# A nanobody interface with the Moritella polyhydroxyalkanoic acid system protein

The starting design was a 120-residue nanobody (VHH) set against a largely helical face of its target, the polyhydroxyalkanoic acid system protein from Moritella. Every structure and every effect on binding described here was computed, not measured.

Target sequence: MGNIEIIRDHSLPHQQIIRIADKVMLDIAEEYGLTLKWKGDKLHIKHAHTRGYLHADSESIKIKLKLGILLFPVSFVLKKSIEETLDELLPSAACSHK

Starting nanobody: QVQLQESGGGLVQPGGSLRLSCAASGFTVSSYLMSWVRQAPGEGREWVSSIGARSGKTYYADSVKGRFTIARDNVKNTLYLLMDSLKSDDTAVYYCARFDLRDPSNSVSWGQGTQVTVSS

A model of the two together, with the target as the first chain:
């Protein structure tokens, strides 16, 4: 299975992390024709071969996507794109400690 | 009909360079996500690099980042992979692939592959 799981920690206010999540996923949705719909704290992602969500809570942003097995190169592209955009928009994750 | 034909493979010494080409027909390369995927002897296929459809954004596997460059020529309708600083671990058959996420029945099209061998 072409599965993507991305987790990033943050210490941002809720509204700010939601805006970042929305911006990250809007760019990708335009490129790949994905449908995005917020349901509470989860942004649902839907496409013919892709299903998943982004969950933004007070401590982390989590993205899980499932792609059809024959589309594994697409899963690498999406993962890299999402990670790069998150790393640009999130300030250096605070070392909340151990 | 969609066709992809790779070329430019060969034998090269470590540290050397190669340019792979993928001539496309039956579609416009800039309209689809295009990828290079490789397969070493006895191994599964490994994603190498991709270029986005309209965006033209490029993506690389960590193992090739900084050494390989994906590009396309929309006039010649051709995809390229420029490979520098080649290592023995890069030895593989390299495939060009087109992805069409709007076509569930035919979402991937592959070329026949071109052999790259890195050996001293």
């Amino acid at each position: 299975m072409g599965n993507i799981e991305i987790i990033r920690d943050h210490s941002l206010p809720h509204q700010q992390i939601i805006r970042i999540a929305d911006k990250v996923m809007l760019d990708i949705a335009e490129e790949y024709g994905l449908t995005l719909k917020w349901k509470g704290d989860k942004l649902h992602i839907k496409h013919a071969h892709t299903r998943g969500y982004l969950h933004a809570d007070s401590e982390s942003i989590k993205i899980k996507l499932k792609l059809g097995i024959l589309l594994f190169p697409v899963s690498f592209v999406l993962k890299k794109s999402i990670e790069e955009t998150l790393d640009e928009l999130l300030p250096s994750a605070a070392c909340s400690h151990k | 009909q969609v066709q992809l034909q790779e070329s430019g493979g060969g034998l090269v010494q470590p540290g050397g360079s190669l340019r792979l080409s993928c001539a496309a027909s039956g579609f416009t390369v800039s309209s689809y996500l295009m990828s290079w995927v490789r397969q070493a002897p006895g191994e599964g296929r490994e994603w190498v690099s991709s270029i986005g459809a309209r965006s033209g954004k490029t993506y690389y596997a960590d193992s090739v980042k900084g050494r390989f460059t994906i590009a396309r020529d929309n006039v010649k309708n051709t995809l390229y992979l420029l490979m520098d600083s080649l290592k023995s671990d890069d030895t593989a058959v390299y495939y060009c692939a087109r992805f069409d996420l709007r076509d569930p029945s035919n979402s991937v099209s592959w070329g026949q592959g071109t052999q790259v061998t890195v050996s001293s």

Residues are numbered sequentially along each chain, without an antibody scheme. The binder's Leu33, Val37, Trp47 and Phe99 covered a hydrophobic patch formed by target Pro73, Val74, Phe76 and Val77, while binder Leu101 lay against target Tyr32, Leu71 and Val74. Binder Tyr59 rested on target Val77, Lys80 and Ser81. Among the polar contacts, binder Ser55 hydrogen-bonded to target Glu31, and binder Asp62 formed a salt bridge with target Lys80.

Each variant was compared with the baseline, the best design up to that point. All mutations were in the binder.

## CDR2 and CDR3 across the target face

Gly52Ser + Phe99Arg + Pro104Leu ranked lower than the starting design. Binder Gly52 and Pro104 had only grazed target Glu31 and His49, respectively, whereas Phe99 had covered target Pro73 and Val74. The variant could not be placed reliably. A charge on that nonpolar patch was a plausible cause, although the mutations were not separated.

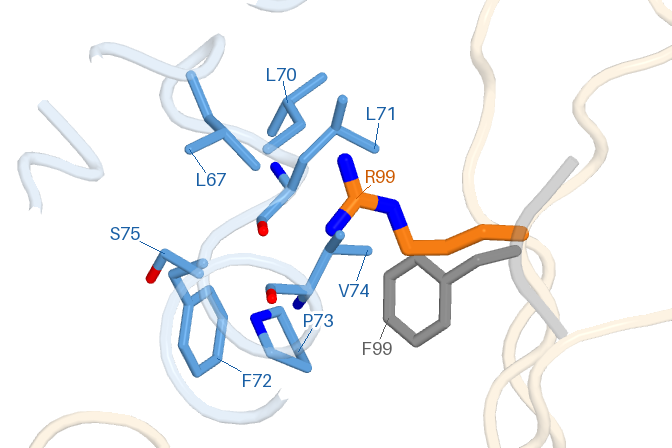
Phe99Arg overlaid on the earlier pose near target Leu71, Pro73 and Val74, with the old side chain gray, the new one orange and the target blue. Throughout, dashed lines are the polar contacts of just the one model drawn; the discussion ignores those that don't recur across predictions.

Gly52Leu was strongly favored by the calculation and became the baseline. Where glycine had scarcely reached target Glu31, leucine lay against both Glu31 and Tyr32. The backbone of binder Arg54 and Ser55 gained hydrogen bonds to target Glu31, and binder Tyr59 bonded to target Glu84, although binder Leu33 left target Val77. Leucine probably filled a gap beside the tyrosine ring and helped seat CDR2 around the glutamate.

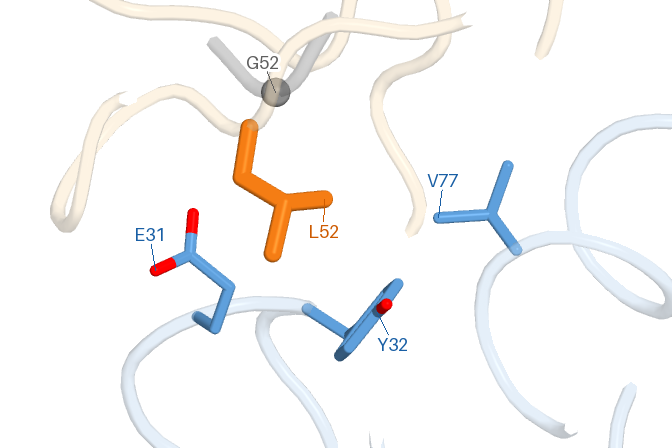
Gly52Leu beside target Glu31, Tyr32 and Val77.

Ser105Gly was predicted to be neutral and was not kept. Neither residue made a persistent contact from this CDR3 position, so the hydroxyl appeared dispensable.

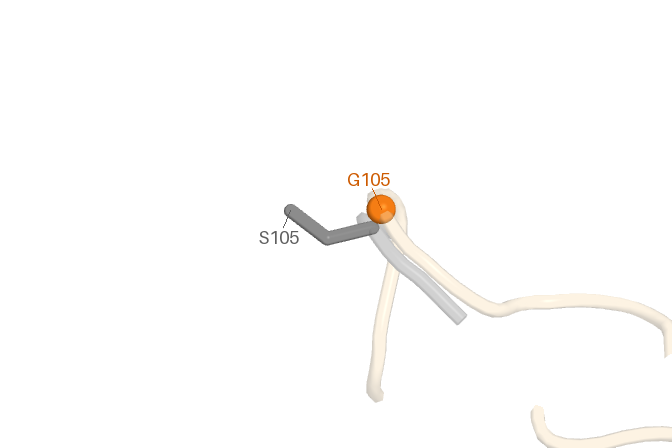
Ser105Gly, with no target residue near enough to be drawn.

## The Pro73–Val77 patch and its surroundings

With Phe99Tyr, computed binding went down sharply. Phenylalanine had spanned target Leu71, Pro73 and Val74, but tyrosine retained only Val74. Binder Val37 and Arg45 also lost their hold on the target's Phe72–Pro73 segment. New contacts from binder Leu33 to target Val74 and from binder Arg54 to target Asp27 did not compensate. The added hydroxyl seemed to fit poorly in this nonpolar site.

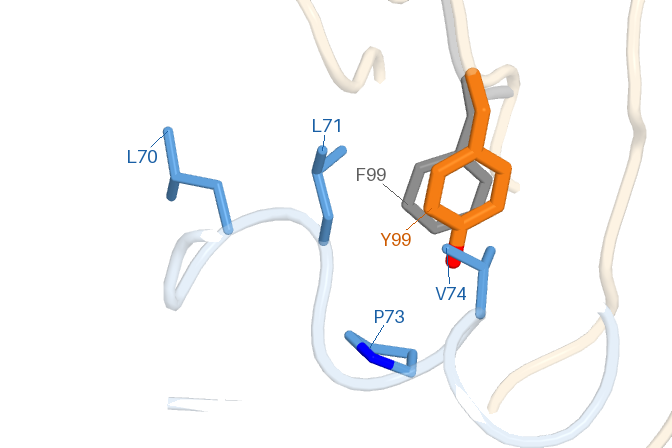
Phe99Tyr among target Leu70, Leu71, Pro73 and Val74.

Leu33Phe ranked about level with the baseline, which was retained. Leucine in this CDR1 position had touched target Tyr32, and the ring extended that contact to Pro73, Val74 and Val77. Binder Trp47 gained target Phe72, but binder Val37 and Ser50 lost target Pro73 and Val77, respectively. The larger residue may simply have taken over surface that its neighbors already covered.

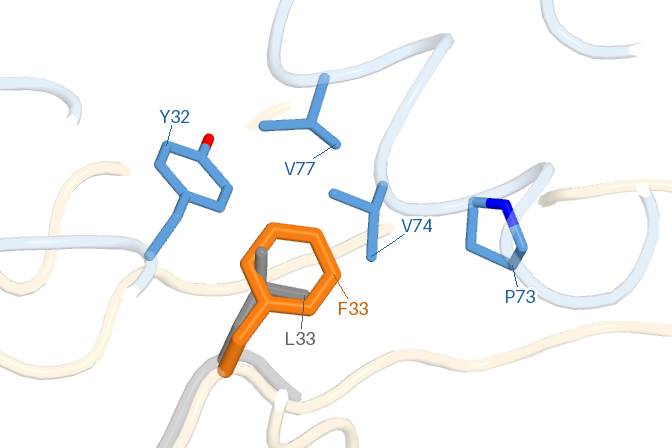
Leu33Phe facing target Tyr32, Pro73, Val74 and Val77.

Ser50Phe + Leu52Lys + Lys57Tyr was strongly disfavored by the calculation. In the baseline, binder Ser50 had touched target Val77, Leu52 had covered target Glu31 and Tyr32, and Lys57 had formed a salt bridge with target Glu84. No dependable arrangement emerged for the variant. Crowding at binder position 50, loss of the leucine and removal of the salt bridge could each have contributed.

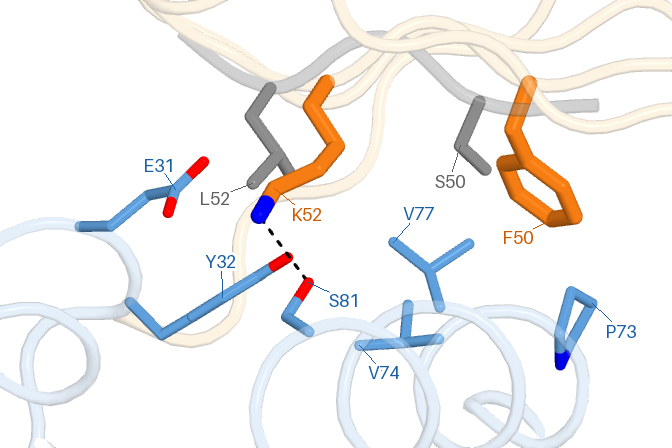
Leu52Lys and Ser50Phe near target Glu31, Tyr32, Val74 and Val77.

Ser35Asp was predicted to be deleterious. Serine had lain at the fringe of target Pro73, and aspartate only skimmed Pro73 and Val74. Binder Leu33 gained target Val74, but binder Leu101 lost target His47 and Val74, and binder Val37 lost target Phe72. A carboxylate beside this hydrophobic patch probably gave up water without finding a polar partner.

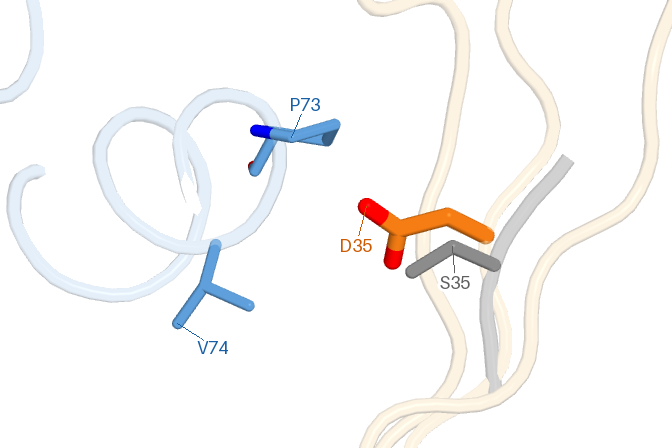
Ser35Asp next to target Pro73 and Val74.

Ala53Pro + Phe99His + Ser107Lys ranked lower than the baseline. Proline, which has no amide hydrogen, lost the backbone hydrogen bond that alanine had made to target Glu31. Histidine kept target Pro73 and Val74 but not Leu71, and lysine made nothing lasting in place of serine's hydrogen bond to target His49. Binder Lys57 gained a salt bridge to target Glu88, yet every mutated site had given something up, and none could be singled out.

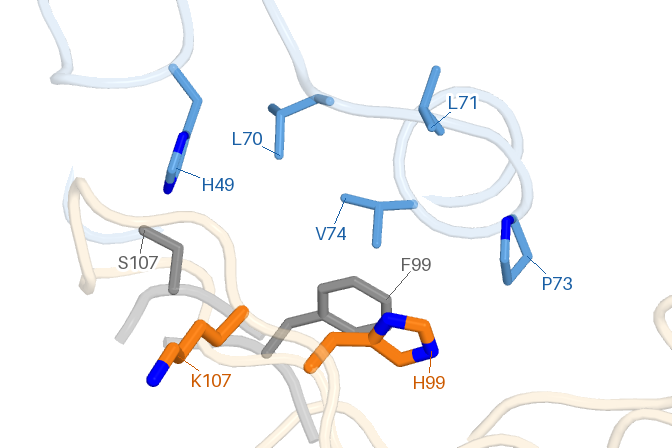
Phe99His and Ser107Lys with target His49, Leu71, Pro73 and Val74.

## The Tyr32, His47 and Leu71 surfaces

Computed binding went down with Leu33Met + Arg54Tyr + Arg102Ser. Methionine kept target Tyr32 and added Val74, while serine touched target Gly33 as arginine had. Tyrosine preserved the backbone bond to target Glu31 but could not replace the salt bridge to Glu30. That loss, or the loss of framework contacts with target Phe72 and Pro73, may have outweighed new polar contacts with target Glu88 and Tyr32.

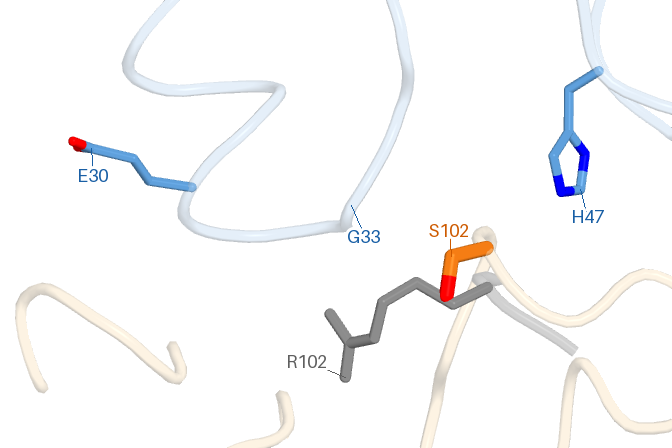
Arg102Ser near target Glu30, Gly33 and His47.

The calculation disfavored Leu101Ile. Leucine had nestled among target Tyr32, Leu34, His47 and Val74. Isoleucine kept the backbone hydrogen bond to target His47, but its side chain met only Tyr32 and Leu71. Binder Leu52 and Phe99 lost their own contacts with those same target residues. Because the two side chains are isomers, the result suggested that the position of the branch mattered here.

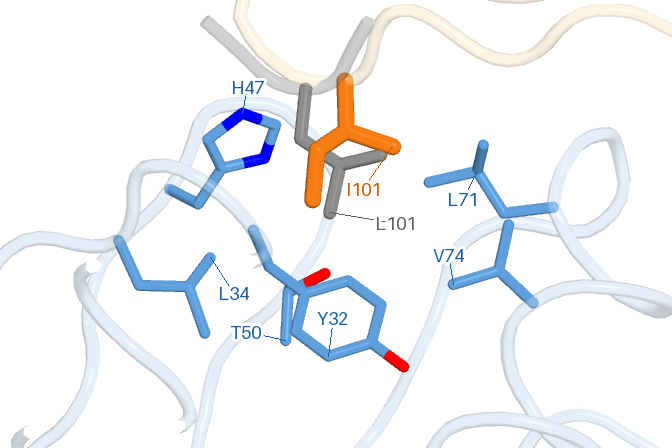
Leu101Ile among target Tyr32, Leu34, His47, Leu71 and Val74.

Ser107Gly left computed binding essentially unchanged and was not adopted. Serine's hydrogen bond to target His49 disappeared, and glycine only brushed target Leu71. The backbone of binder Asp103 bonded to that histidine instead, which may have offset the loss.

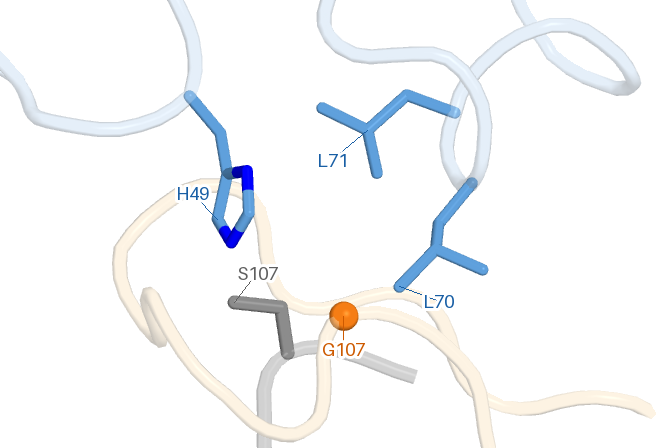
Ser107Gly beside target His49, Leu70 and Leu71.

Phe99Trp ranked far lower. Phenylalanine had fitted against target Leu71, Pro73 and Val74, whereas the tryptophan variant had no well-defined binding mode. Together with the tyrosine result, this suggested little room for anything larger than a phenyl ring.

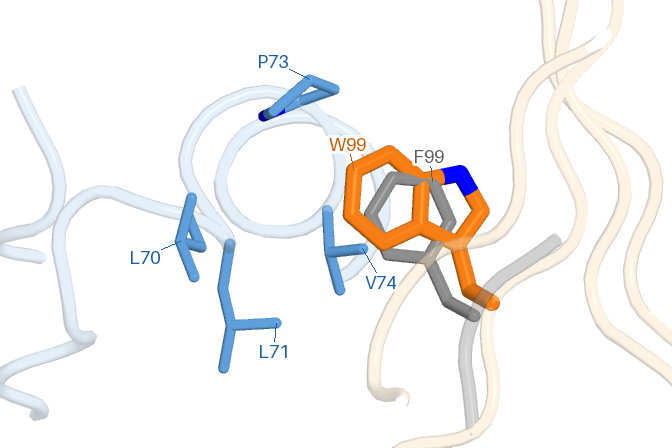
Phe99Trp with target Leu70, Leu71, Pro73 and Val74.

Ser35Glu + Leu52Arg + Leu101Tyr was predicted to be highly deleterious. It removed both leucines that had rested on target Tyr32 and put an acid where serine had bordered target Pro73. The modelled complex was too uncertain to show new contacts. Charge and bulk at mostly nonpolar sites were likely problems, but their shares were unknown.

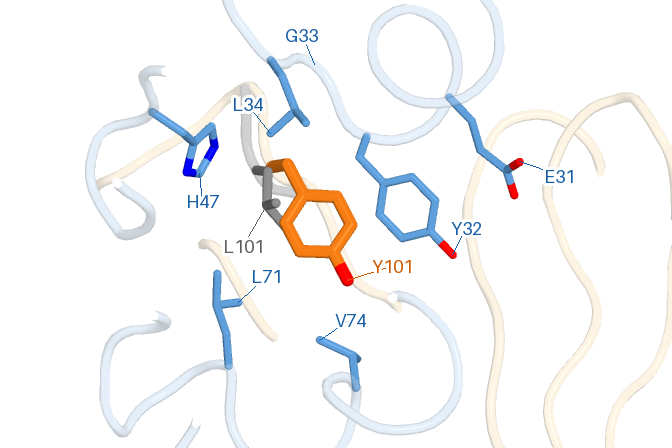
Leu101Tyr near target Tyr32, Leu34, His47 and Val74.

With Arg102Ile, computed binding went up sharply, and this variant became the baseline. Arginine had touched only target Gly33, whereas isoleucine settled against Leu34 and His47. The backbone of binder Leu101 gained a hydrogen bond to target Thr50, and binder Ser107 reached target Leu71. Binder Leu33 moved from target Tyr32 to Val74, and framework contacts with target Phe72 lapsed. The gain may have come from the new nonpolar contact, from closer seating of CDR3 without the long charged side chain, or from both.

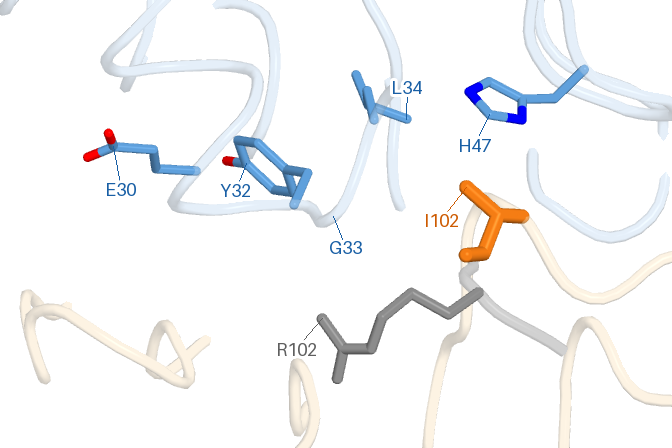
Arg102Ile beside target Gly33, Leu34 and His47.

## The serines of CDR2

The calculation strongly disfavored Ser50Glu. The small serine had sat directly against target Val77, and with glutamate the binder found no convincing placement. A longer, charged side chain probably could not be accommodated against the valine.

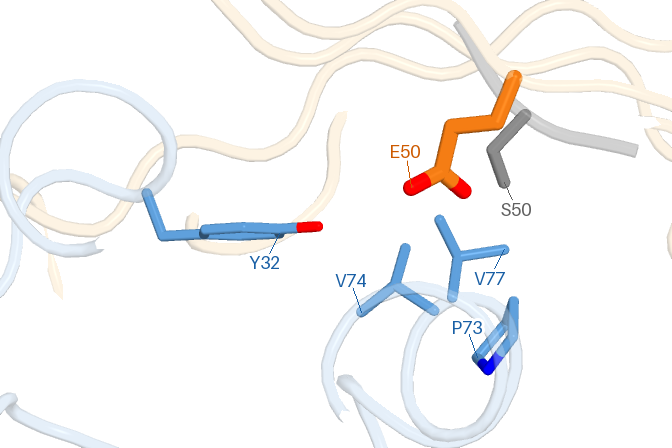
Ser50Glu near target Tyr32, Pro73, Val74 and Val77.

Ser55Tyr ranked far below the baseline. Serine had hydrogen-bonded to target Glu31 through both backbone and side chain, but tyrosine hardly reached that residue. Binder Arg54 also lost its packing against target Glu31, binder Tyr59 its bond to target Glu84, and binder Leu33 its contact with target Val74. Tyrosine's hydroxyl presumably lay too far from the backbone to serve the same carboxylate.

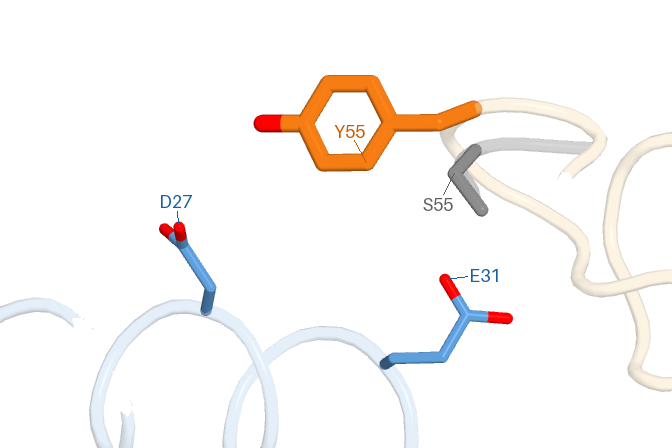
Ser55Tyr with target Asp27 and Glu31.

## The CDR3 tip and target His47–His49

Ile102Gly + Asp103Ser + Ser105Gly ranked higher and was carried forward as the baseline. Binder Gly102 exchanged isoleucine's packing on target Leu34 and His47 for a backbone hydrogen bond to His47. Binder Ser103, like the aspartate before it, stayed at the margin of target His49, now also skirting Ala48. Binder position 105, previously unengaged, formed a backbone bond to target His49 as binder Pro104 lost its own, and binder Ser107 came to rest on that histidine.

The flexibility of glycine may have let the loop present its backbone more closely, making a hydrophobic side chain at 102 unnecessary. Ser105Gly alone had been neutral on an earlier baseline, and no single mutation could be credited.

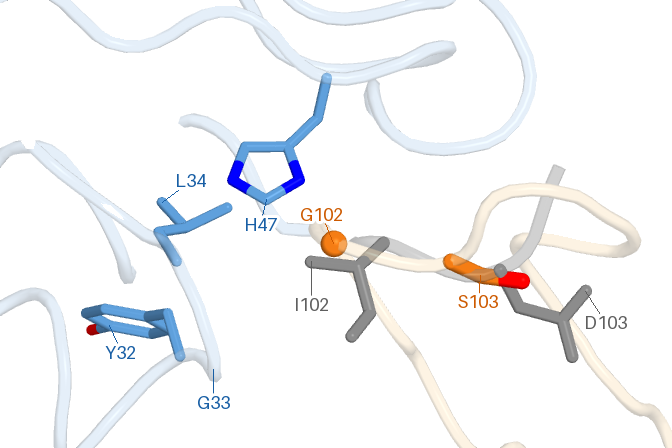
Ile102Gly and Asp103Ser near target Tyr32, Gly33, Leu34 and His47.

## Contacts along the target's Val77–Glu88 helix

Ser50Leu + Lys57Asn + Leu101Val was predicted to be strongly deleterious. Binder Ser50 had adjoined target Val77, while Lys57 had been only loosely associated with target Glu84 and Glu88. Binder Leu101 had contacted target Tyr32, Leu71 and Leu78, with its backbone bonded to Thr50. The variant gave no trustworthy structure. Enlarging position 50 and placing a shorter, β-branched residue at 101 both echoed earlier unfavorable variants, though neither was isolated here.

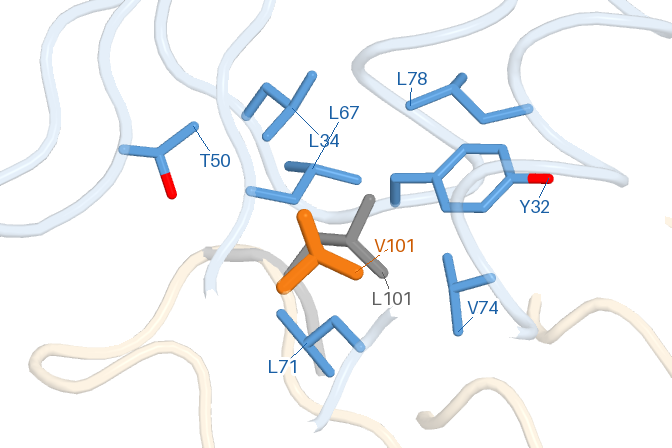
Leu101Val among target Tyr32, Thr50, Leu71 and Leu78.

Computed binding fell steeply with Leu52Trp + Ser55Met + Tyr59Val. Tryptophan kept target Glu31 but left Tyr32 for Val77 and Ser81, hydrogen-bonding to the latter. Methionine touched target Asp27 in place of serine's bonds to Glu31. Valine retained only Ser81 from the target stretch that tyrosine had covered between Val77 and Glu84. The whole binder shifted, regaining the salt bridge from its Asp62 to target Lys80 but losing CDR3 contacts with target Leu71 and Thr50. The new contacts apparently could not replace those that had anchored the loops.

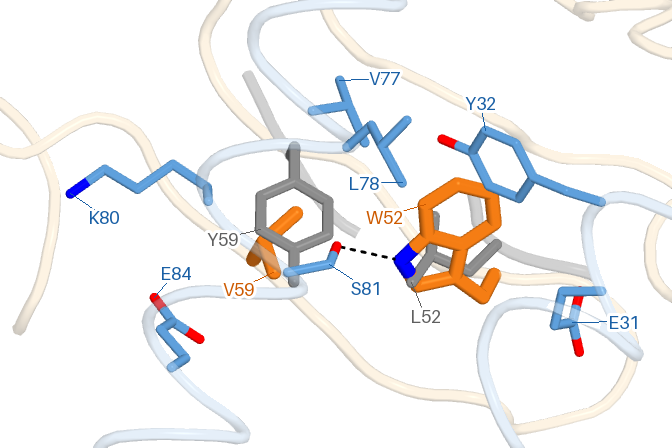
Leu52Trp and Tyr59Val with target Glu31, Tyr32, Val77, Ser81 and Glu84.

## The interface as a whole

The best design carried Gly52Leu + Arg102Gly + Asp103Ser + Ser105Gly, with position 102 having passed through isoleucine. It ranked far higher than the starting design, and its interface was predicted with confidence.

Final nanobody: QVQLQESGGGLVQPGGSLRLSCAASGFTVSSYLMSWVRQAPGEGREWVSSILARSGKTYYADSVKGRFTIARDNVKNTLYLLMDSLKSDDTAVYYCARFDLGSPGNSVSWGQGTQVTVSS

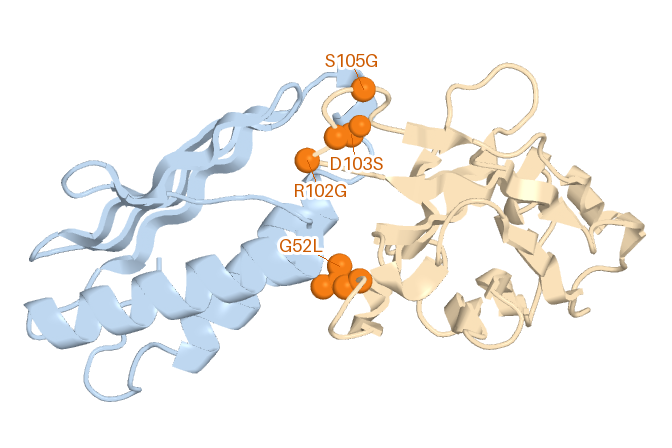
The final complex, with the target pale blue, the binder pale orange and the side chains that differ from the start as orange spheres.

The predictions favored a closely fitted hydrophobic center. Binder Phe99 suited target Leu71, Pro73 and Val74, and binder Leu101 suited the space among target Tyr32, Leu71 and Leu78. Leucine at binder position 52, covering target Glu31 and Tyr32, gave a large predicted gain by itself. Binder Trp47 lay on target Phe76 and Val77, while binder position 33 accepted either leucine or phenylalanine.

Around that center, the predictions favored hydrogen bonds from backbone and short side chains. The backbone of binder residues 53–55 and the Ser55 hydroxyl held target Glu31, and a glycine-rich CDR3 tip bonded to target His47 and His49. Longer side chains served at the edges, where binder Arg54 paired with target Glu30 and binder Tyr59 stretched along the helix to target Glu84. At binder position 102, isoleucine, or glycine within the remodelled tip, was preferred to arginine.

The predictions argued against acids at binder positions 35 and 50 beside the hydrophobic patch, a larger or hydroxylated ring at 99, β-branching at 101 and a bulky residue at 55. Large hydrophobic residues at 50, and charged or oversized ones at 52, also appeared unfavorable, although that evidence came only from combined mutations.